# Mutating a minibinder against adenosylmethionine decarboxylase

The target is adenosylmethionine decarboxylase from Rhodobacterales, possibly a single domain of it: MDQFIPGTHLLIDHRGGKGMTDAALLEKVMRGAAEAAGATVLSAHFHSFPDRAGVTGVLLLAESHISVHTWPEHDYAAFDIFVCGEGTGKKAADYLARALLPDWTQIRAVQRNHFSHPVS

The starting design is a 70-residue minibinder: GKPKVLELSYSPKMTFEQSLEDAREKIKKNFPDASEEEQQKMYDEIKERMEKYGKNDPLARFFIMLDVLN

The predicted pose of the binder on its target:
């Protein structure tokens, strides 16, 4: 029986950069990221928090999703990119970084439906 | 095979030489069970692509690492 491998999930940390308080900019950039990955946007939902001015948002894609949550008070944004297909999520991540210009970023690439080796 | 979890980081202030040093560190961290020959092969591919496409683009160097190691 063949094992289904849906793809790689990119967990992205940005420190610094644009868009921490700007839901419209984040949606525009994230739609650009989806286009860079060749993904089809089905719907989008973004919310701005009035007190701390942070943003949370999601793009639903035919190929899965891209999401964001920002903490302007910590100069930090978390992005989550899951786009089916080999190498496509990386293109979205590249677009985000070039558009938002973080001062530091970290990416954890996690293969979904993967079983680790036993620890012993 | 690919690692279960690959972790890479980036700063726009990294020089080309710092990116190469970082590549060695990240290969050791993410592929601790790979032989020295396997690690050198990963490094050589990264270096070749960084020299060709990433000399003046620190972000390109970062995504070259992600592409080669993932």
């Amino acid at each position: 029986m063949d094992q289904f491998i849906p793809g790689t999930h990119l967990l992205i940390d940005h420190r610094g950069g644009k868009g921490m308080t700007d839901a419209a900019l984040l949606e525009k950039v994230m739609r650009g990221a989806a286009e860079a990955a060749g993904a089809t946007v089905l719907s989008a939902h973004f919310h701005s928090f009035p007190d701390r001015a942070g943003v949370t948002g999601v793009l639903l894609l035919a190929e899965s999703h891209i999401s964001v949550h920002t903490w302007p008070e910590h100069d930090y944004a978390a992005f989550d990119i899951f786009v089916c297909g080999e190498g496509t999520g990386k293109k979205a991540a590249d677009y985000l970084a070039r558009a938002l210009l973080p001062d530091w970023t970290q990416i954890r690439a996690v293969q979904r439906n993967h079983f680790s080796h036993p620890v012993s | 095979g690919k690692p279960k979890v690959l972790e890479l980081s980036y700063s726009p202030k990294m020089t080309f030489e710092q990116s190469l040093e970082d590549a060695r560190e990240k290969i050791k961290k993410n592929f601790p069970d790979a032989s020295e020959e396997e690690q050198q092969k990963m490094y050589d591919e990264i270096k070749e692509r960084m020299e060709k496409y990433g000399k003046n683009d620190p972000l390109a160097r970062f995504f070259i690492m992600l592409d080669v190691l993932n």

The site combines a target strand, D103 to Q111, with a helix carrying K90, A93, D94, A97 and R98. The binder pairs its own strand with the target's through backbone hydrogen bonds at L6, L8 and Y10. Its third helix presents L59, F62, F63, L66 and D67 to the site.

Every structure and binding outcome here comes from computation rather than experiment. Each design is compared with the baseline, the best design so far. From here on, residues belong to the binder unless labelled as the target's.

## Design 1: L6M, F62V, D67I

With L6M, F62V and D67I, the design ranks far lower than the start. In the baseline, L6 pairs with the backbone of target A109, F62 rests on target T105 and I107, and D67 forms a salt bridge with target K90. The mutant cannot be placed reliably on the target, so its contacts are unknown, and no single mutation can be blamed.

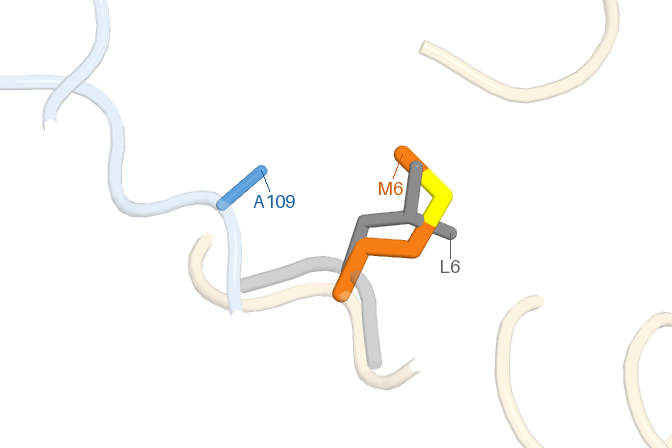
L6M beside target A109, with the old side chain in gray, the new one in orange and the target in blue. Dashes in these pictures mark polar contacts in a single prediction; the text follows the consensus of the predictions, so the two can differ.

## Design 2: E7T

E7T leaves the rank about the same and is not kept. Threonine still lies against target Q106 and R108 but cannot form glutamate's salt bridge to that arginine. The bridge appears dispensable, though threonine's preference for strands may offset its loss.

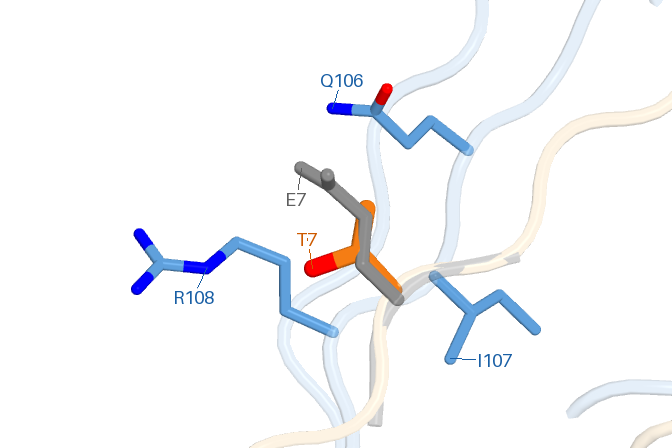
E7T with target Q106, I107 and R108.

## Design 3: Y10H

Y10H ranks higher and becomes the baseline. This strand residue keeps its backbone hydrogen bond to target T105, while the smaller ring gives up tyrosine's packing there. The contacts do not explain the gain.

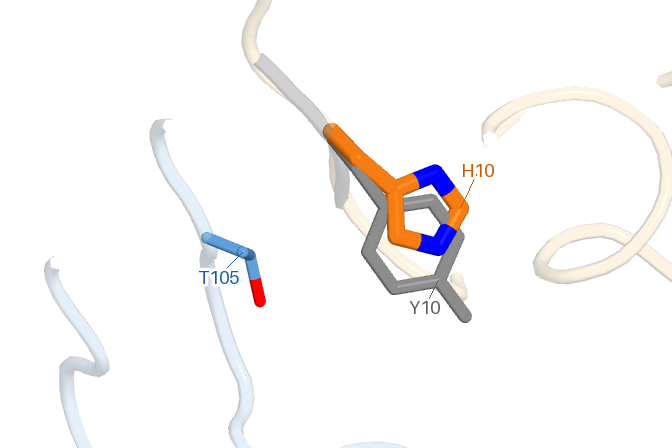
Y10H next to target T105.

## Design 4: L6P

L6P ranks far lower, and no dependable complex is modelled. Proline lacks an amide hydrogen and restricts the backbone, so it probably disrupts the strand pairing that L6 makes with target A109. Losing the leucine side chain may also matter.

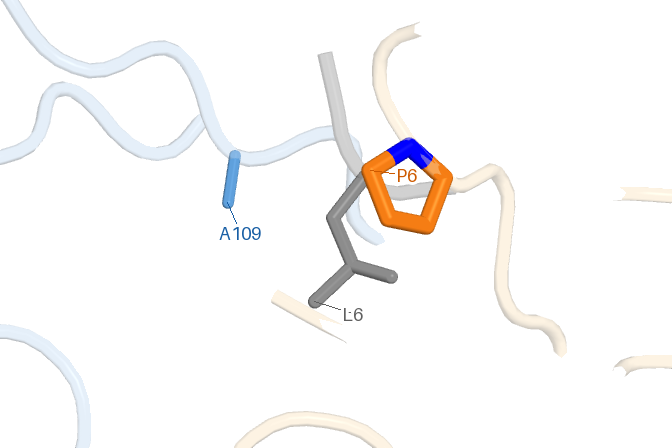
L6P next to target A109.

## Design 5: K4A, H10Y, P12K

Together, K4A, H10Y and P12K rank higher, and all are carried forward. In the loop before the strand, K4 only grazes the target, whereas A4 makes a backbone hydrogen bond to target Q111 and rests on target H114. The restored Y10 regains its packing against target T105. K12 keeps proline's contact with target D103 and adds a backbone hydrogen bond and a salt bridge, bringing an amide hydrogen and a charge that proline lacks.

Elsewhere, E7 gains a hydrogen bond to target Q106, and F63 reaches target A97. Longer pairing at both ends of the strand is a plausible explanation, although no mutation is isolated.

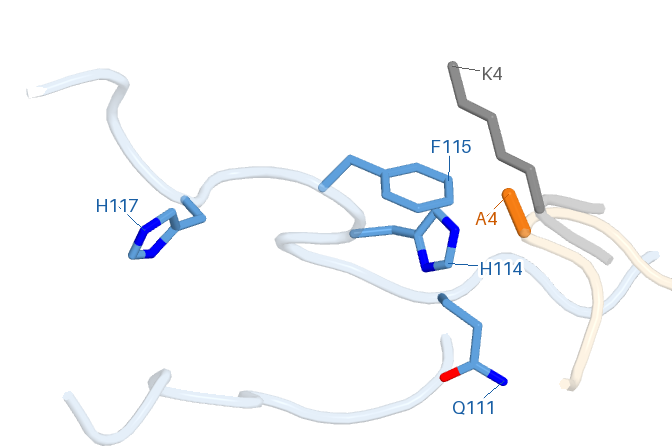
K4A with target Q111, H114, F115 and H117.

## Design 6: A4P, E7T, K26Q

A4P, E7T and K26Q rank about level with the baseline, which stays. P4 preserves alanine's contacts with target Q111 and H114. T7 still touches target Q106 but loses the hydrogen bond to it and the salt bridge to target R108, and S9 slips off target Q106. Position 26, in the first helix, has no lasting target contact either way. Again, the polar bonds of E7 look optional.

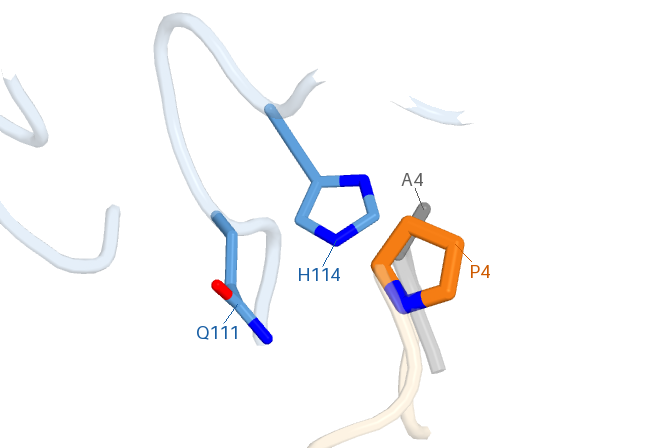
A4P with target Q111 and H114.

## Design 7: D67E

D67E makes little difference to the rank, so D67 remains. The longer glutamate keeps the charge but loses the salt bridge, only brushing target K90, while N70 picks up contact with that lysine. This particular bridge does not seem essential.

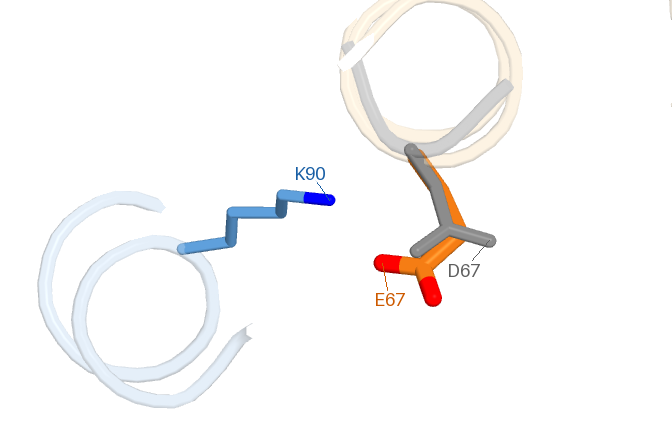
D67E beside target K90.

## Design 8: S11M, L66K, D67Y

The design carrying S11M, L66K and D67Y ranks far lower. In the baseline, strand residue S11 skims target D103 and W104, while L66 and D67 both meet target K90. Adding a positive charge and removing a negative one beside that lysine could be repulsive, but the new complex is too uncertain to show it.

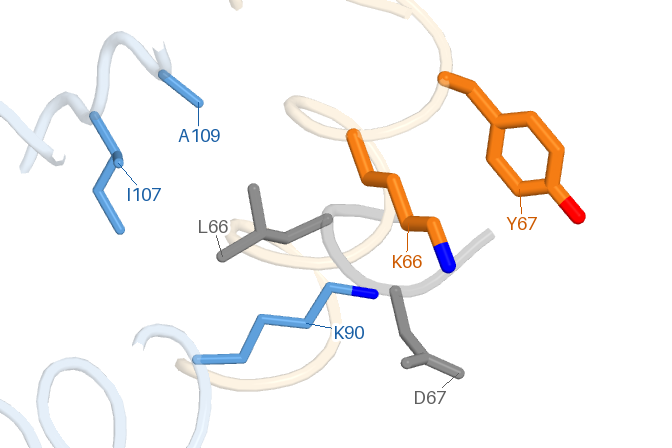
L66K and D67Y with target K90, I107 and A109.

## Design 9: L6E, D57E, A60V

Combining L6E, D57E and A60V gives a far lower rank. The mutations put a charge on the strand opposite target A109, lengthen the loop residue that forms a salt bridge with target R98, and enlarge a helix residue that grazes the same arginine. With no trustworthy placement of the mutant, the cause stays open.

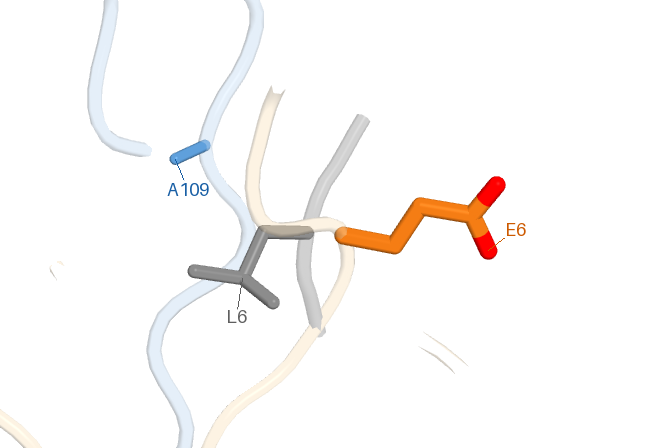
L6E beside target A109.

## Design 10: P3Y, L6F, D67Q

P3Y, L6F and D67Q rank far below the baseline. Y3 loses the faint contact that the loop proline makes with target Q111. F6 keeps the backbone bond to target A109 and adds packing there. Q67 loses the salt bridge and scarcely reaches target K90, which N70 now touches. D67E tolerates a similar rearrangement, so the cost may lie in the missing charge or the new aromatic rings.

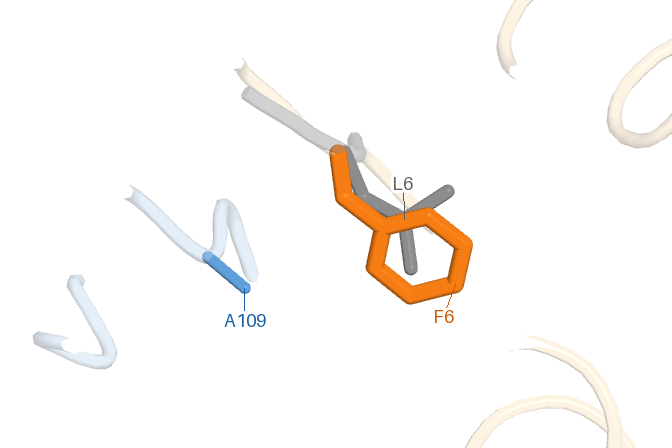
L6F beside target A109.

## Design 11: L6I, Y10L, A60W

With L6I, Y10L and A60W, the design ranks lower. The mutated positions keep their contacts: I6 pairs with target A109, L10 pairs with and lies against target T105, and W60, despite its size, only skims target R98. However, E7 loses its hydrogen bond to target Q106 and F63 leaves target A97, which may reflect a shift in how the binder sits.

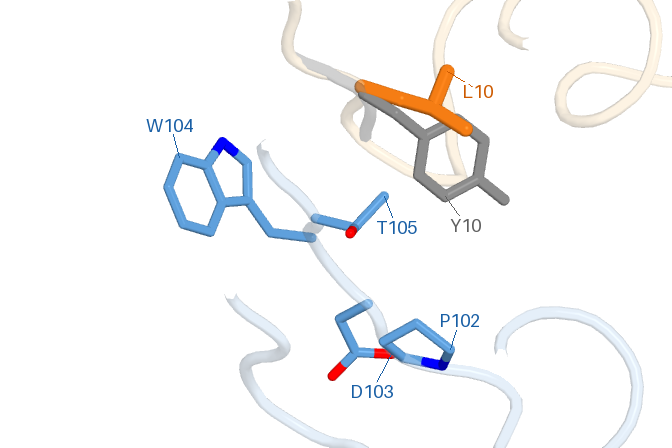
Y10L with target P102, D103, W104 and T105.

## Design 12: A4P, Y10I, N70A

A4P, Y10I and N70A lower the rank. P4 again preserves alanine's contacts. I10 keeps the backbone bond to target T105 without the packing, and the terminal residue 70 remains marginal. Elsewhere, L66 gains contact with target I107, and K2 comes close to target K90. Repulsion between these lysines may contribute. Lost packing at position 10 is a weak explanation, since Y10H loses it too and ranks higher.

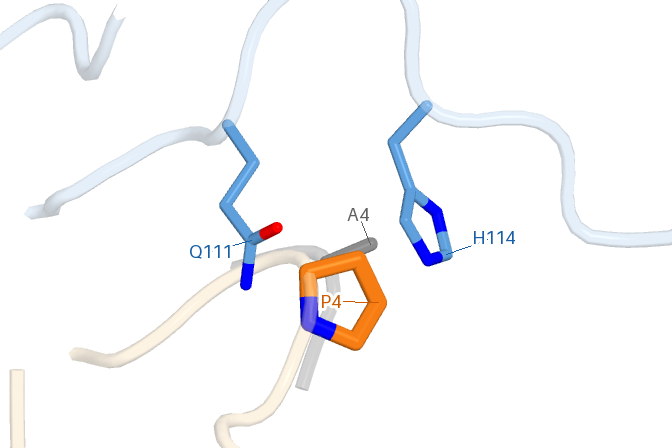
A4P beside target Q111 and H114.

## Design 13: L66V

L66V ranks roughly even with the baseline and is not adopted. Valine still rests against target K90, and D67 gains a hydrogen bond to that residue involving the backbone. A smaller hydrophobic side chain seems sufficient here, perhaps because it can still meet lysine's hydrocarbon stem.

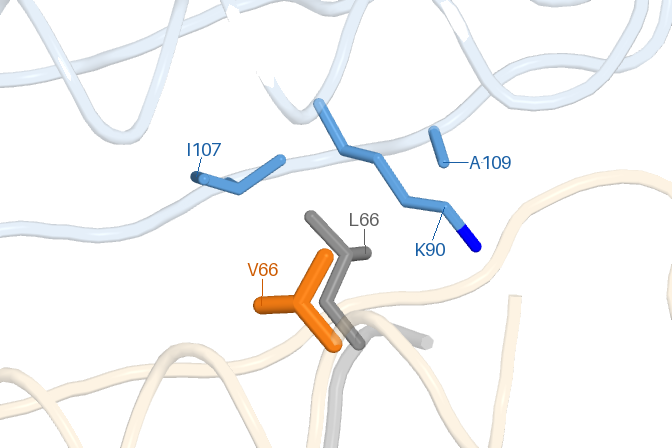
L66V with target K90, I107 and A109.

## Design 14: L6W, L59Q, L66E

The combination of L6W, L59Q and L66E ranks far lower. W6 keeps the strand pairing and adds packing against target I107 and A109. Q59 trades leucine's packing against target A97 and R98 for a hydrogen bond to that alanine's backbone. E66 still touches target K90 but sits near the like charge of target D94.

The salt bridge from D57 to target R98 and the hydrogen bond from E7 to target Q106 disappear, and F63 exchanges target A93 for R98. Making this helix face polar plausibly unsettles it, though W6 may share the blame.

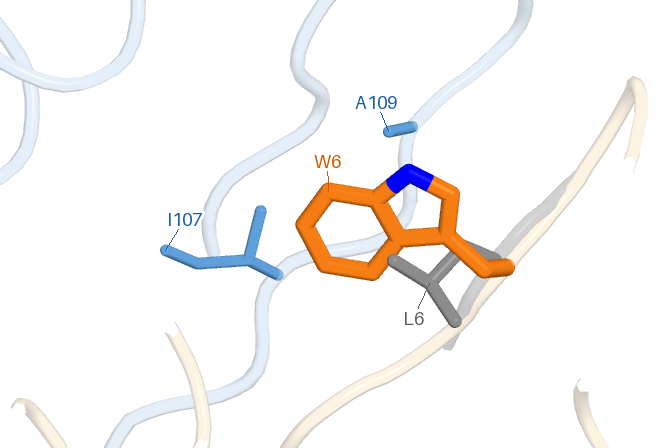
L6W with target I107 and A109.

## Design 15: S9L, F62L, D67Q

S9L, F62L and D67Q send the rank far lower. On the strand, L9 contacts target W104 where serine contacts target Q106. L62 holds on to target I107 but no longer spans to target T105 as the aromatic ring does. Q67 again loses the salt bridge to target K90 as N70 moves in. Thinner packing and lost charge are possible causes that this design cannot separate.

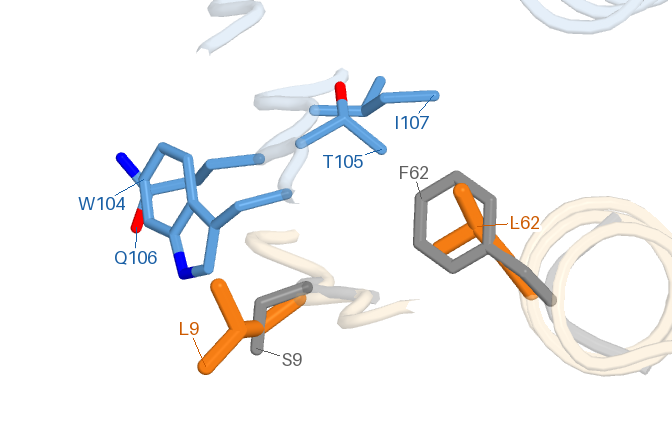
S9L and F62L with target W104, T105, Q106 and I107.

## Design 16: K2R, V5D, N70Y

K2R, V5D and N70Y rank lower than the baseline. Both chain ends go from glancing to closer contact: R2 forms a salt bridge with target E86, and Y70 lies against target T8 and A109 and hydrogen bonds to the backbone of target Q111. D5 retains valine's contacts with target R108 and V110. The contacts alone do not explain the drop, but aspartate is a poor strand former and may be costly beside a hydrophobic residue.

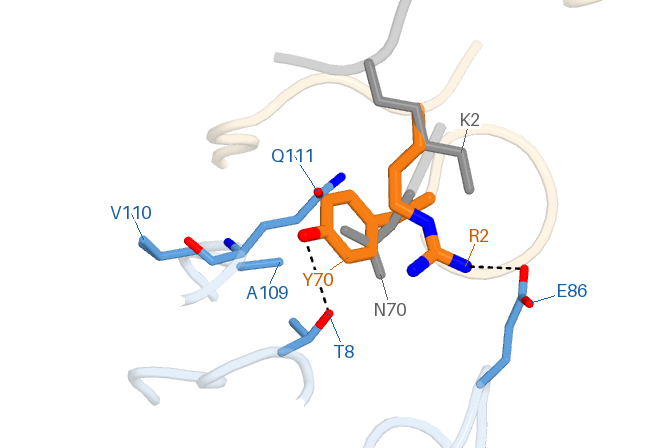
N70Y and K2R with target T8, E86, A109, V110 and Q111.

## Design 17: F63V

F63V ranks far lower. Phenylalanine spans target A93, D94 and A97 on the helix and target I107 on the strand, whereas valine reaches only target D94. The large ring probably fills a mostly hydrophobic space between helix and strand that valine is too short to occupy.

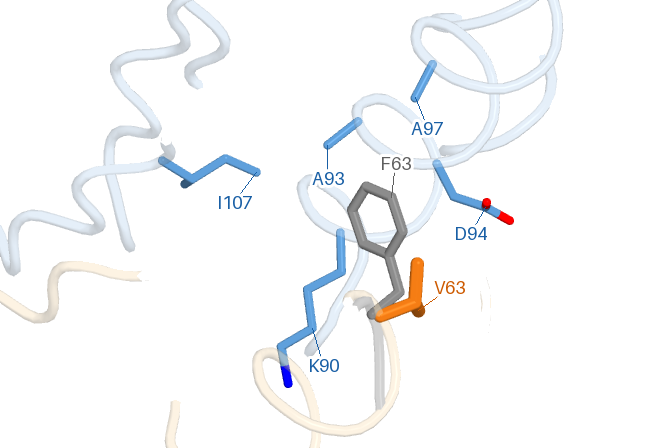
F63V with target K90, A93, D94, A97 and I107.

## Design 18: L6F, E7D, K12R

With L6F, E7D and K12R, the rank is far lower. F6 again adds packing to its backbone bond with target A109. The shorter D7 keeps the salt bridge to target R108 but loses target Q106, and R12 reproduces lysine's contacts with target D103. V5 also comes away from target V110. Since position 7 tolerates threonine and every design replacing L6 ranks lower, F6 is a reasonable but unproven suspect.

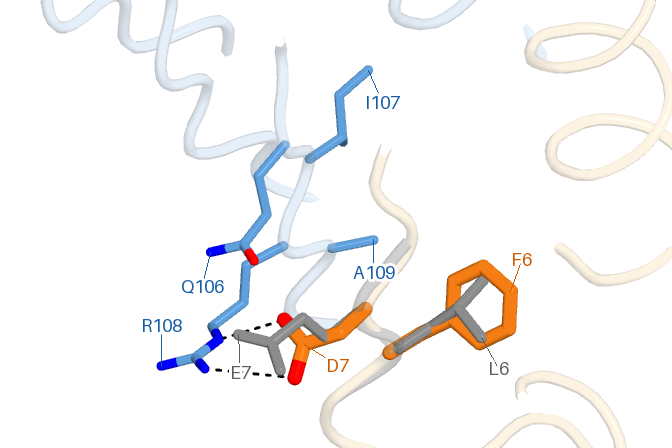
E7D and L6F with target Q106, I107, R108 and A109.

## Design 19: S9T, D22Y, K26A

S9T, D22Y and K26A rank higher, and all are kept. Where serine simply touches target Q106, T9 hydrogen bonds to it and rests against target W104, while E7 gives up its own hydrogen bond to that glutamine. Threonine offers a hydroxyl, a methyl group and a preference for strands, which may suit this spot. Positions 22 and 26, in the first helix, make no lasting target contact before or after, but could contribute through the fold.

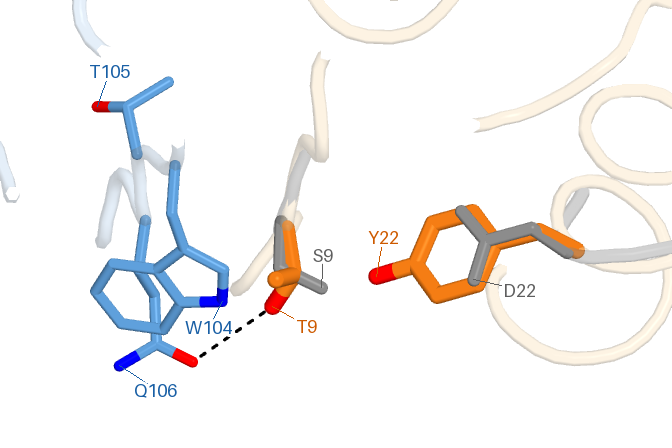
S9T and D22Y, shown with target W104, T105 and Q106.

## The final design

Design 19 is the best overall and ranks far higher than the start in predicted binding. It carries K4A, S9T, P12K, D22Y and K26A, with position 10 back at tyrosine.

Its sequence is: GKPAVLELTYSKKMTFEQSLEYAREAIKKNFPDASEEEQQKMYDEIKERMEKYGKNDPLARFFIMLDVLN

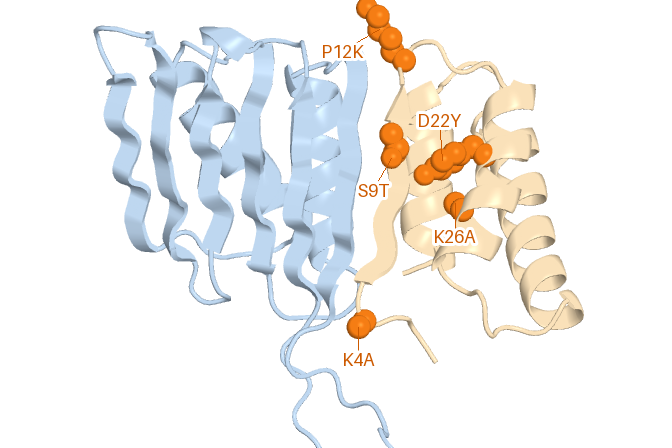
The final complex, with the target in pale blue, the binder in pale orange and side chains that differ from the start as orange spheres.

## What this target wants from a binder

The predictions favor a strand paired along target D103 to Q111, through the backbones of binder positions 4, 6, 8, 10 and 12. Alanine at 4, threonine at 9 near target W104 and Q106, and lysine at 12 beside target D103 all belong to higher-ranking designs, though none is tested alone. Position 7 accepts glutamate or threonine, and position 10 does well with tyrosine or histidine. Leucine is favored at 6, although only its replacement by proline is isolated.

On the third helix, the predictions favor a hydrophobic face. The clearest case is the large ring of F63 between the target's helix and strand, flanked by L59, F62 and either leucine or valine at 66. Acidic residues at 57 and 67 complement target R98 and K90, although the salt bridge at 67 can go when the charge remains.

The predictions argue most directly against proline at 6 and shrinking F63 to valine. Combined mutations also caution against aspartate at 5, aromatic rings at 6, polar or charged residues at 59 and 66, and a neutral residue at 67. Added contacts alone do not ensure better predicted binding.